A minibinder on the edge of a bacterial hydrolase

The surface we are looking at combines an exposed strand edge near the N-terminus of a protein with the face of a neighbouring helix. It belongs to our target, an alpha/beta fold hydrolase from Bacillaceae, and a 63-residue minibinder covers it. Every structure and every verdict on binding here comes from computation, with nothing measured at the bench.

Here is the target: MIIVEKSFLNNIPFLHIVNKNVQQKKLPLVIFTHGFTSAKEHNLHYAYLLAEKGFRVILPEAMYHGEREQGLTEKDLYSHFWEIVIKTIHELNDFKEYYVNEGLVDQEQIGLAGTSMGGIVTLGALTKYKWVKAAVSLMGMPAYEKFSHWQLEQLQSL

And here is the starting binder: MRLVLLVIDREEMVNDPEGFAERMRYYLSLLERVVIYENEDGELYAFAVDDDDFTEEDAEEEI

Here is the predicted structure of the unmutated complex.
Amino acid sequence: MIIVEKSFLNNIPFLHIVNKNVQQKKLPLVIFTHGFTSAKEHNLHYAYLLAEKGFRVILPEAMYHGEREQGLTEKDLYSHFWEIVIKTIHELNDFKEYYVNEGLVDQEQIGLAGTSMGGIVTLGALTKYKWVKAAVSLMGMPAYEKFSHWQLEQLQSL
Amino acid sequence: MRLVLLVIDREEMVNDPEGFAERMRYYLSLLERVVIYENEDGELYAFAVDDDDFTEEDAEEEI
């Protein structure tokens, strides 16, 4: 049975997806960043697949998106693009620290994934943080096949 | 305990992930938690709940 829970960390809205039977165990972690103009729920289909495979999945809300919307026009949102990318990269570390400190994550098995803008965030975080053990950027088709293959190769090699 | 039953299709996740996301967003805005249960036949049921002790037995009783 898979649980999808909405919560907040330091006022950052996020979804936490996990198998109920293992939710109190140290698990491999994936933090999955959504694309520009999207929201955290739009990666739930990937999060469900990952949780079925035994991952703990975090879907954070990016600055100015979803529950963090400020009523910006599309033009104003575009003017903040690199601010959103940089802020999101910094916020990923807050999620990593929280779940590691809670004893819920195997810190040798932390991966990042992202779609579009989330892919840029993922690659930026990979260069910034040594705790990132695997990363994938999802662009175009077939996203499900690429994601599944990458996950097995990268996280199984740990 | 507040509870809303919704039926989800595995095909929806694959073929209409945006529609799935918008349904989940709606129910997560109401109850903050959704539990996805798979029965013995491989059918998916989702329950929007406000309780952290919802069980597989509770899910079977509702369907």

The binder's second strand pairs with the target's edge, making backbone hydrogen bonds to I2, V4 and K6. Its first two helices lie over the target's helical face, from E41 to E52. Each variant carries substitutions in the binder and is compared with the baseline, the best design so far.

1. We begin with E22F/R25H/E56N, and the modelled interface deteriorates. In the binder's second helix, F22 cannot make the glutamate's hydrogen bond to target H42, although H25 gains one to target E41. In the third helix, N56 only grazes target M1. The lost contacts may outweigh the gains, but we cannot single out a substitution.

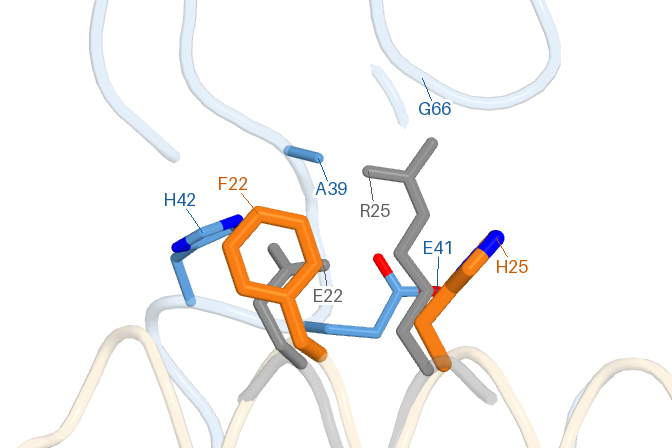
R25H and E22F near target A39, E41, H42 and G66, with old side chains gray, new ones orange and target residues blue. These views use one predicted model apiece and draw its polar contacts as dashes; some don't hold up in repeat predictions, and the text doesn't count them.

2. I36V makes the binder less likely to bind, by the model. This second-strand residue keeps both its backbone hydrogen bond to target I2 and its contact with target Y48. Valine is a carbon smaller, so it perhaps fills the space beside that ring less well.

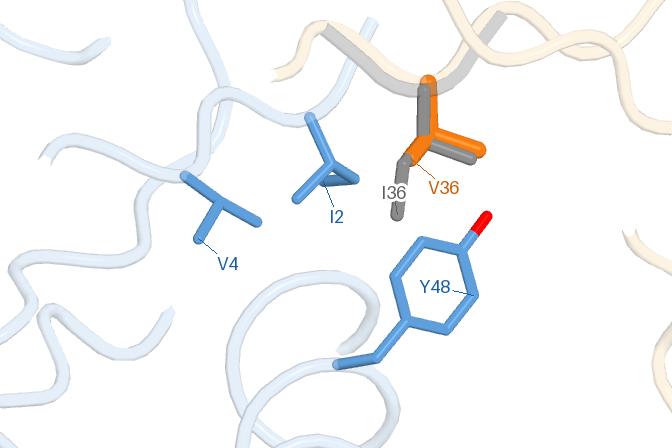
I36V with target I2, V4 and Y48.

3. With V35A/E62L, the modelled interface improves, and this becomes the baseline. A35, in the pairing strand, still touches target M1, while position 62, in the last helix, has no lasting contact before or after. Binder F54 now reaches M1 too, and binder M24 loses target V4. A smaller residue at 35 may let the binder settle around the methionine, though this variant cannot separate the two substitutions.

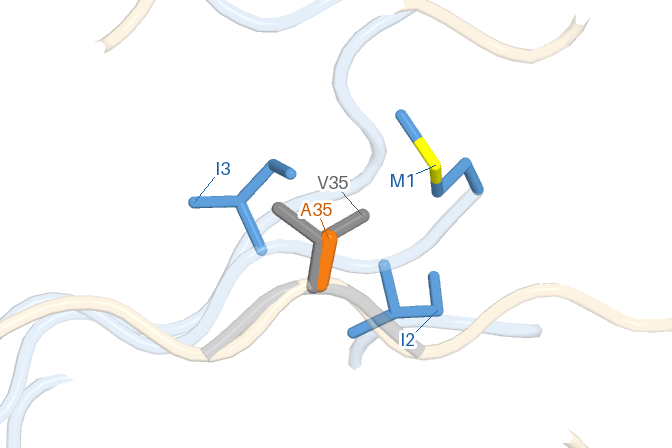
V35A with target M1, I2 and I3.

4. Next comes P17A/Y37F, which the model finds less likely to bind. A17 still meets target H45, and F37 still meets target M1. The contacts do not explain the decline, though proline's rigidity at the start of the second helix may be missed. Binder M24 regains target V4 without rescuing the variant.

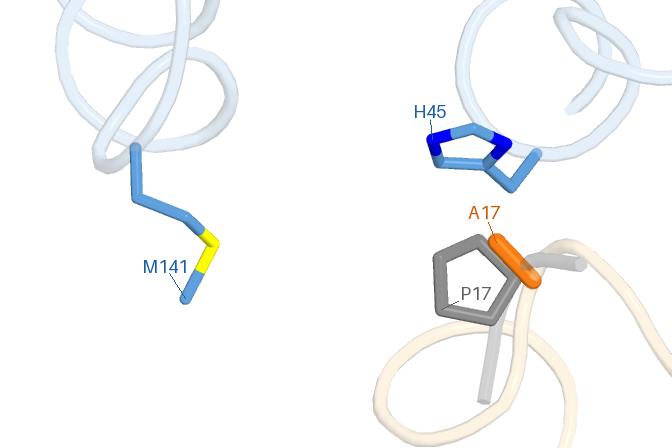
P17A with target H45 and M141.

5. The modelled interface deteriorates with V14L. At the end of the binder's first helix, valine and leucine both lie against target Y144. The longer side chain finds no new partner here, and the contacts offer no clear reason for the result.

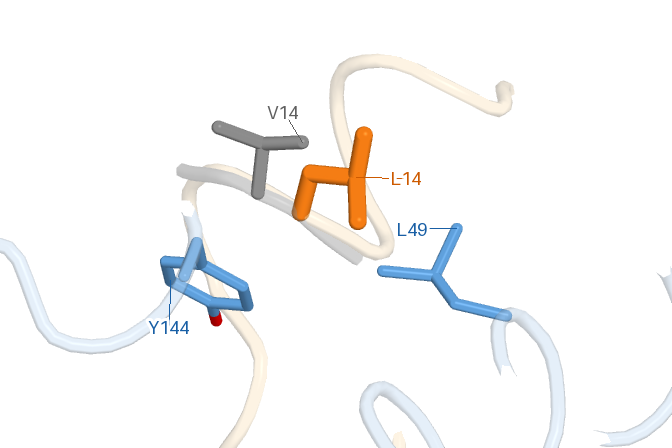
V14L with target L49 and Y144.

6. A35V restores the original valine, and the design is less likely to bind, by the model. Either residue touches target M1. Because binder L62 stays in place, this comparison isolates position 35: alanine is preferred, even though valine usually suits strands better. Space beside the methionine is presumably tight.

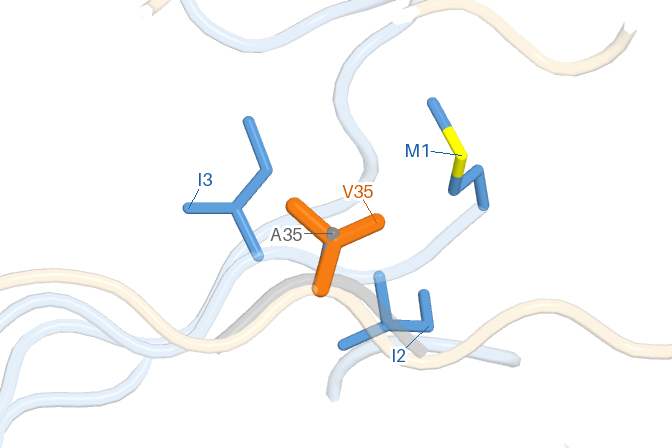
A35V with target M1, I2 and I3.

7. For L44F/E56K, the modelled interface deteriorates. F44, in the binder's third strand, meets target Y48 as leucine did. K56 gives up the glutamate's hydrogen bond to target N21 and hardly reaches target M1. A positive charge may be unwelcome near the target's N-terminus, but the bulkier F44 could also contribute.

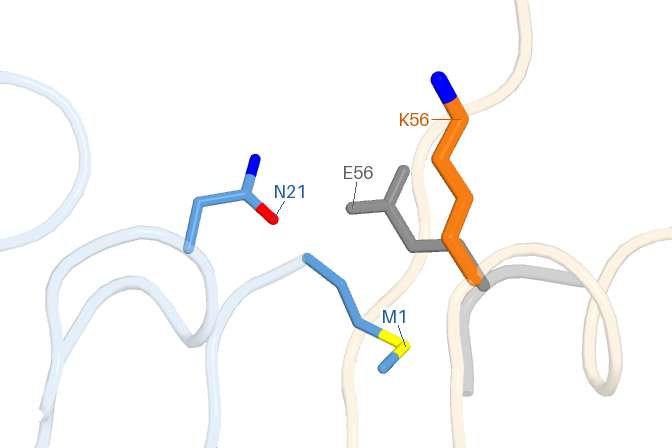
E56K with target M1 and N21.

8. F20L/I36V is far less likely to bind, by the model. The F20 ring, in the second helix, rests against target L44 and H45, and leucine holds on to neither. V36 keeps its contacts, while binder Y37 loses target M1. I36V alone cost less on the earlier baseline, which suggests that losing the ring adds substantial damage.

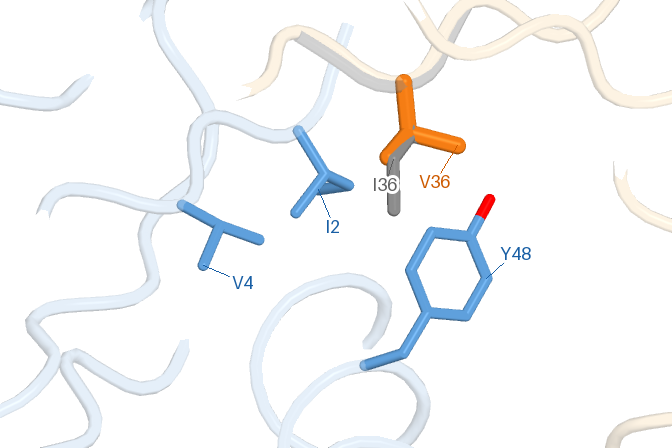
I36V with target I2, V4 and Y48.

9. With R33W, the modelled interface deteriorates sharply. In the pairing strand, the arginine lies along target I3 and forms a salt bridge with target E5. Tryptophan touches both but cannot pair with the charge. This spot seems to favor a flexible, positive side chain over a broad ring.

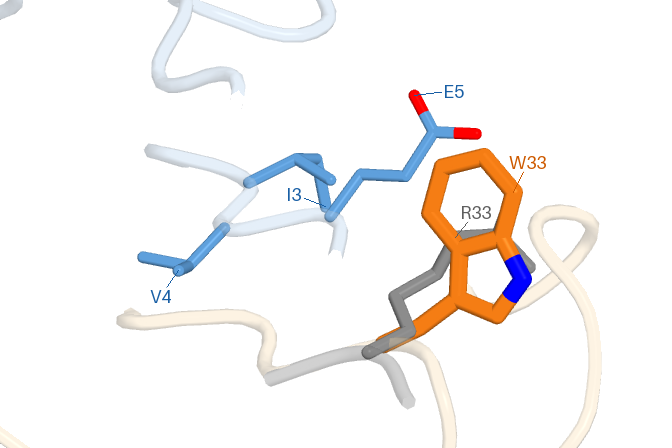
R33W with target I3, V4 and E5.

10. The model rates P17K/E22T as less likely to bind. K17 stays against target H45, but the short T22 loses the hydrogen bond to target H42. Both positions have now been changed in other unsuccessful variants, which hints that proline and glutamate suit them, although neither has been tested alone.

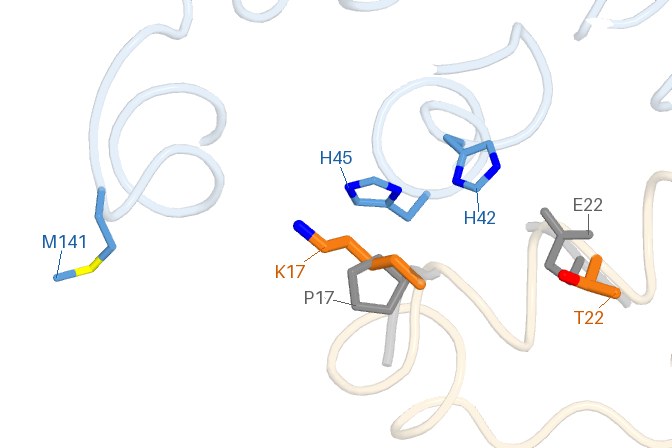
P17K and E22T with target H42, H45 and M141.

11. Now take A21E, where the modelled interface deteriorates. The alanine sits against target E41 and H42. Glutamate keeps those contacts and adds a hydrogen bond to H42, but binder E18 loses its close fit against that histidine and binder E22 loses its hydrogen bond. Despite gains elsewhere, including a salt bridge from binder D52 to target K20, the new acid probably crowds its neighbours and sits uneasily beside target E41.

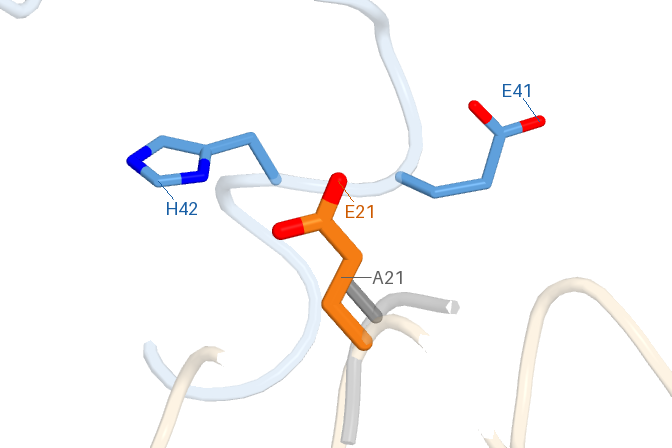
A21E with target E41 and H42.

12. L6F/V14L/E32D is more likely to bind, by the model, and we carry all three forward. F6, in the first strand, makes no lasting target contact. L14 touches target Y144, and D32, in a loop, keeps the backbone hydrogen bond to target K6. V14L alone did worse, so the benefit presumably comes from the other substitutions or from the combination. The contacts do not tell us which.

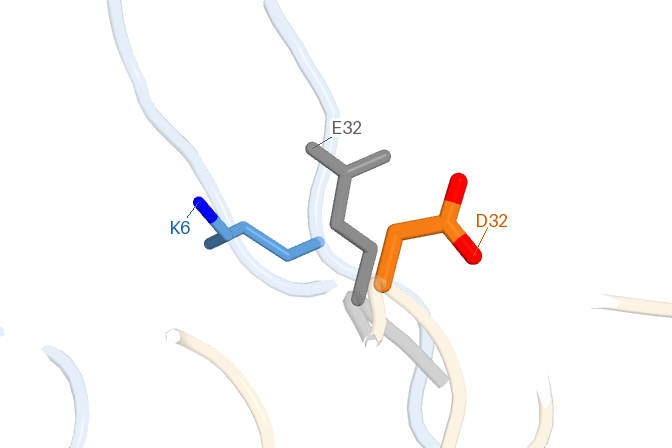
E32D with target K6.

13. F54Y leaves the modelled interface about as good as before, so the baseline stands. This loop residue keeps its contact with target M1 and gains a backbone hydrogen bond to target K20. Elsewhere, gains and losses may cancel: binder E38 bonds to target Y48, for instance, while binder E56 lets go of target N21.

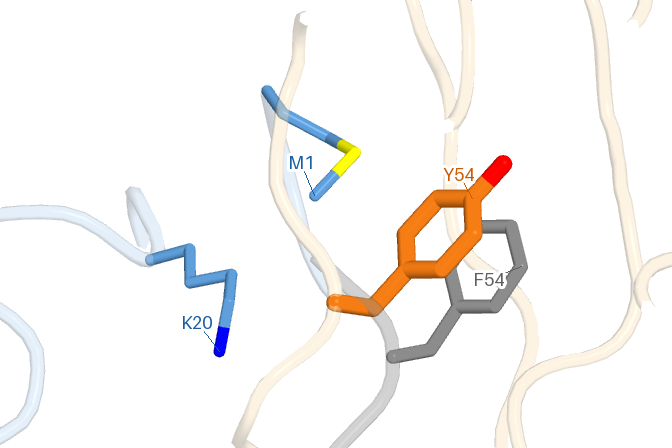
F54Y with target M1 and K20.

14. With E56D, the modelled interface improves, giving us a new baseline. Aspartate keeps the hydrogen bond to the backbone of target M1, while giving up the fit against that residue and the bond to target N21. Elsewhere, binder L14 reaches target L49, binder L28 makes a backbone hydrogen bond with target K6, and binder E38 bonds to target Y48. The shorter acid may seat the binder better, but these same gains appeared with F54Y, so they cannot be the whole explanation.

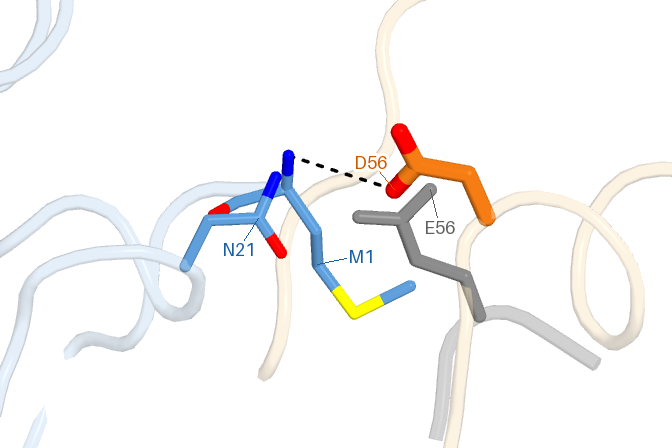
E56D with target M1 and N21.

15. By the model, P17Y/E18D/F20Y is much less likely to bind. All three lie in the second helix. Y17 still touches target H45 and D18 still bonds to target H42, but Y20 keeps only target L44, losing H45. Further off, the salt bridge from binder R10 to target E52 goes, as does binder E38's bond to target Y48. Together these changes may shift the binder across the helical face.

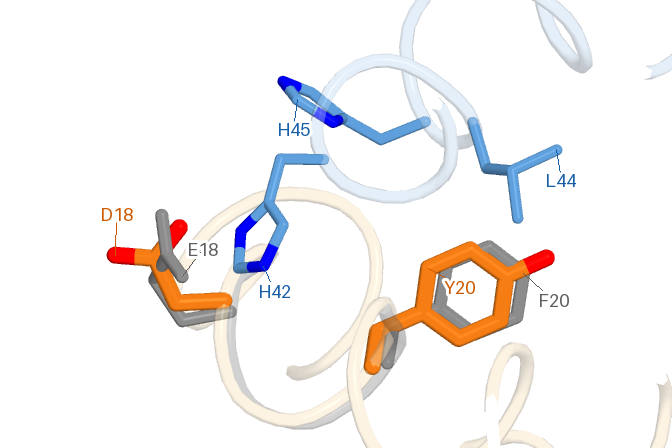
F20Y and E18D with target H42, L44 and H45.

16. On its own, E18D makes the modelled interface deteriorate. Aspartate still touches target H42 and hydrogen-bonds to it, but the recently gained contacts with target L49, K6 and Y48 disappear, despite a new salt bridge from binder D32 to K6. Reaching the histidine with a shorter side chain may pull the binder out of position.

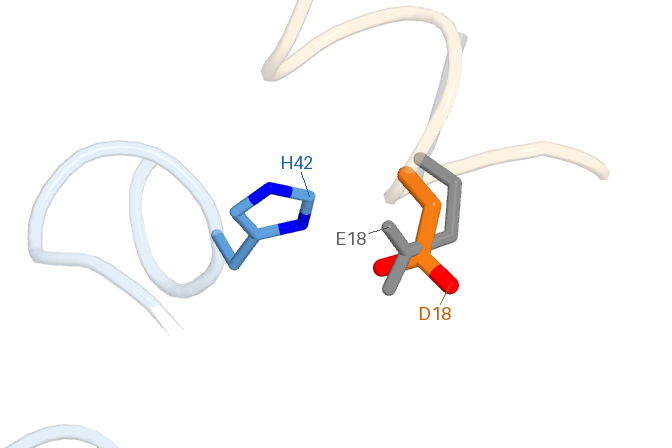
E18D with target H42.

17. F20Y/D56Y is less likely to bind, by the model. Once again Y20 retains target L44 and loses H45, suggesting that the extra hydroxyl displaces the ring. Y56 merely brushes target M1, without the aspartate's hydrogen bond to its backbone. Either loss could account for the outcome.

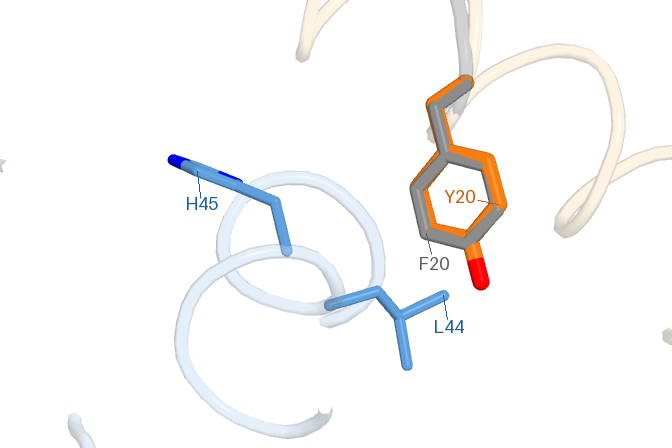
F20Y with target L44 and H45.

18. With R23G/L31A/V49T, the modelled interface deteriorates. Binder positions 23 and 49 have no lasting target contact, and L31 only skims target K6, yet binder D56 loses its hydrogen bond to target M1. The effect may travel through the binder's own fold, since glycine tends to destabilize a helix and the other substitutions remove hydrophobic surface.

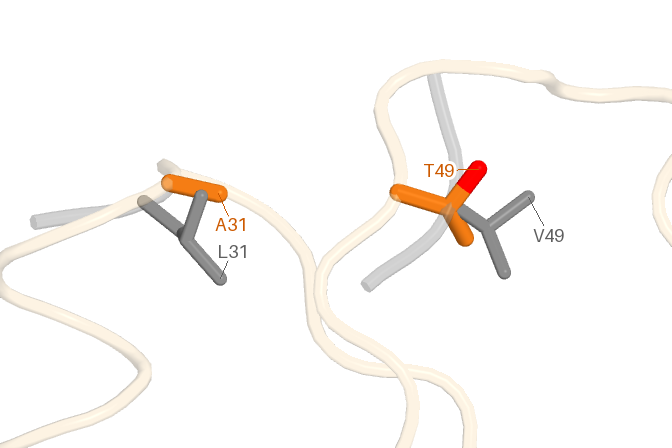
L31A and V49T, with no target residue close enough to be drawn.

The best design overall is variant 14, which carries L6F/V14L/E32D/V35A/E56D/E62L. By the model, it is far more likely to bind than the start, and its interface is predicted with confidence.

Its sequence is: MRLVLFVIDREEMLNDPEGFAERMRYYLSLLDRVAIYENEDGELYAFAVDDDDFTDEDAEELI

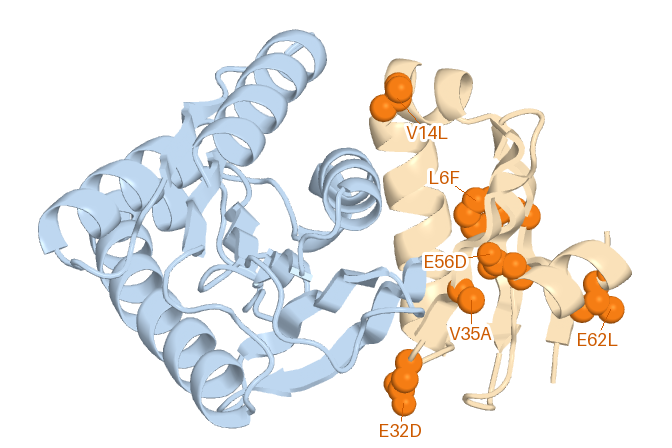
The whole final complex, with the target pale blue, the binder pale orange and the side chains that differ from the start as orange spheres.

So what does this target want? Along its strand edge, the predictions favor backbone pairing from binder positions 32, 34 and 36, with arginine at 33 beside target I3 and E5, and isoleucine at 36 against target Y48. Around target M1 they favor compact residues, alanine at 35 and aspartate at 56, while binder 54 accepts phenylalanine or tyrosine.

On the helical face, they favor phenylalanine at binder 20 across target L44 and H45, a small alanine at 21, and a full-length glutamate at 18 reaching target H42. Binder P17 and E22 look worth keeping, although these two and F20 were only changed alongside other residues. Hydrophobic M13, M24 and L28 on the binder, and its R10 salt bridge to target E52, persist in the best design but were never tested directly.

The predictions argue against tryptophan at binder 33, an acid at 21, shorter side chains at 18 or 36, and probably any replacement of the ring at 20. They also caution against stripping side chains from the binder just because they scarcely meet the target.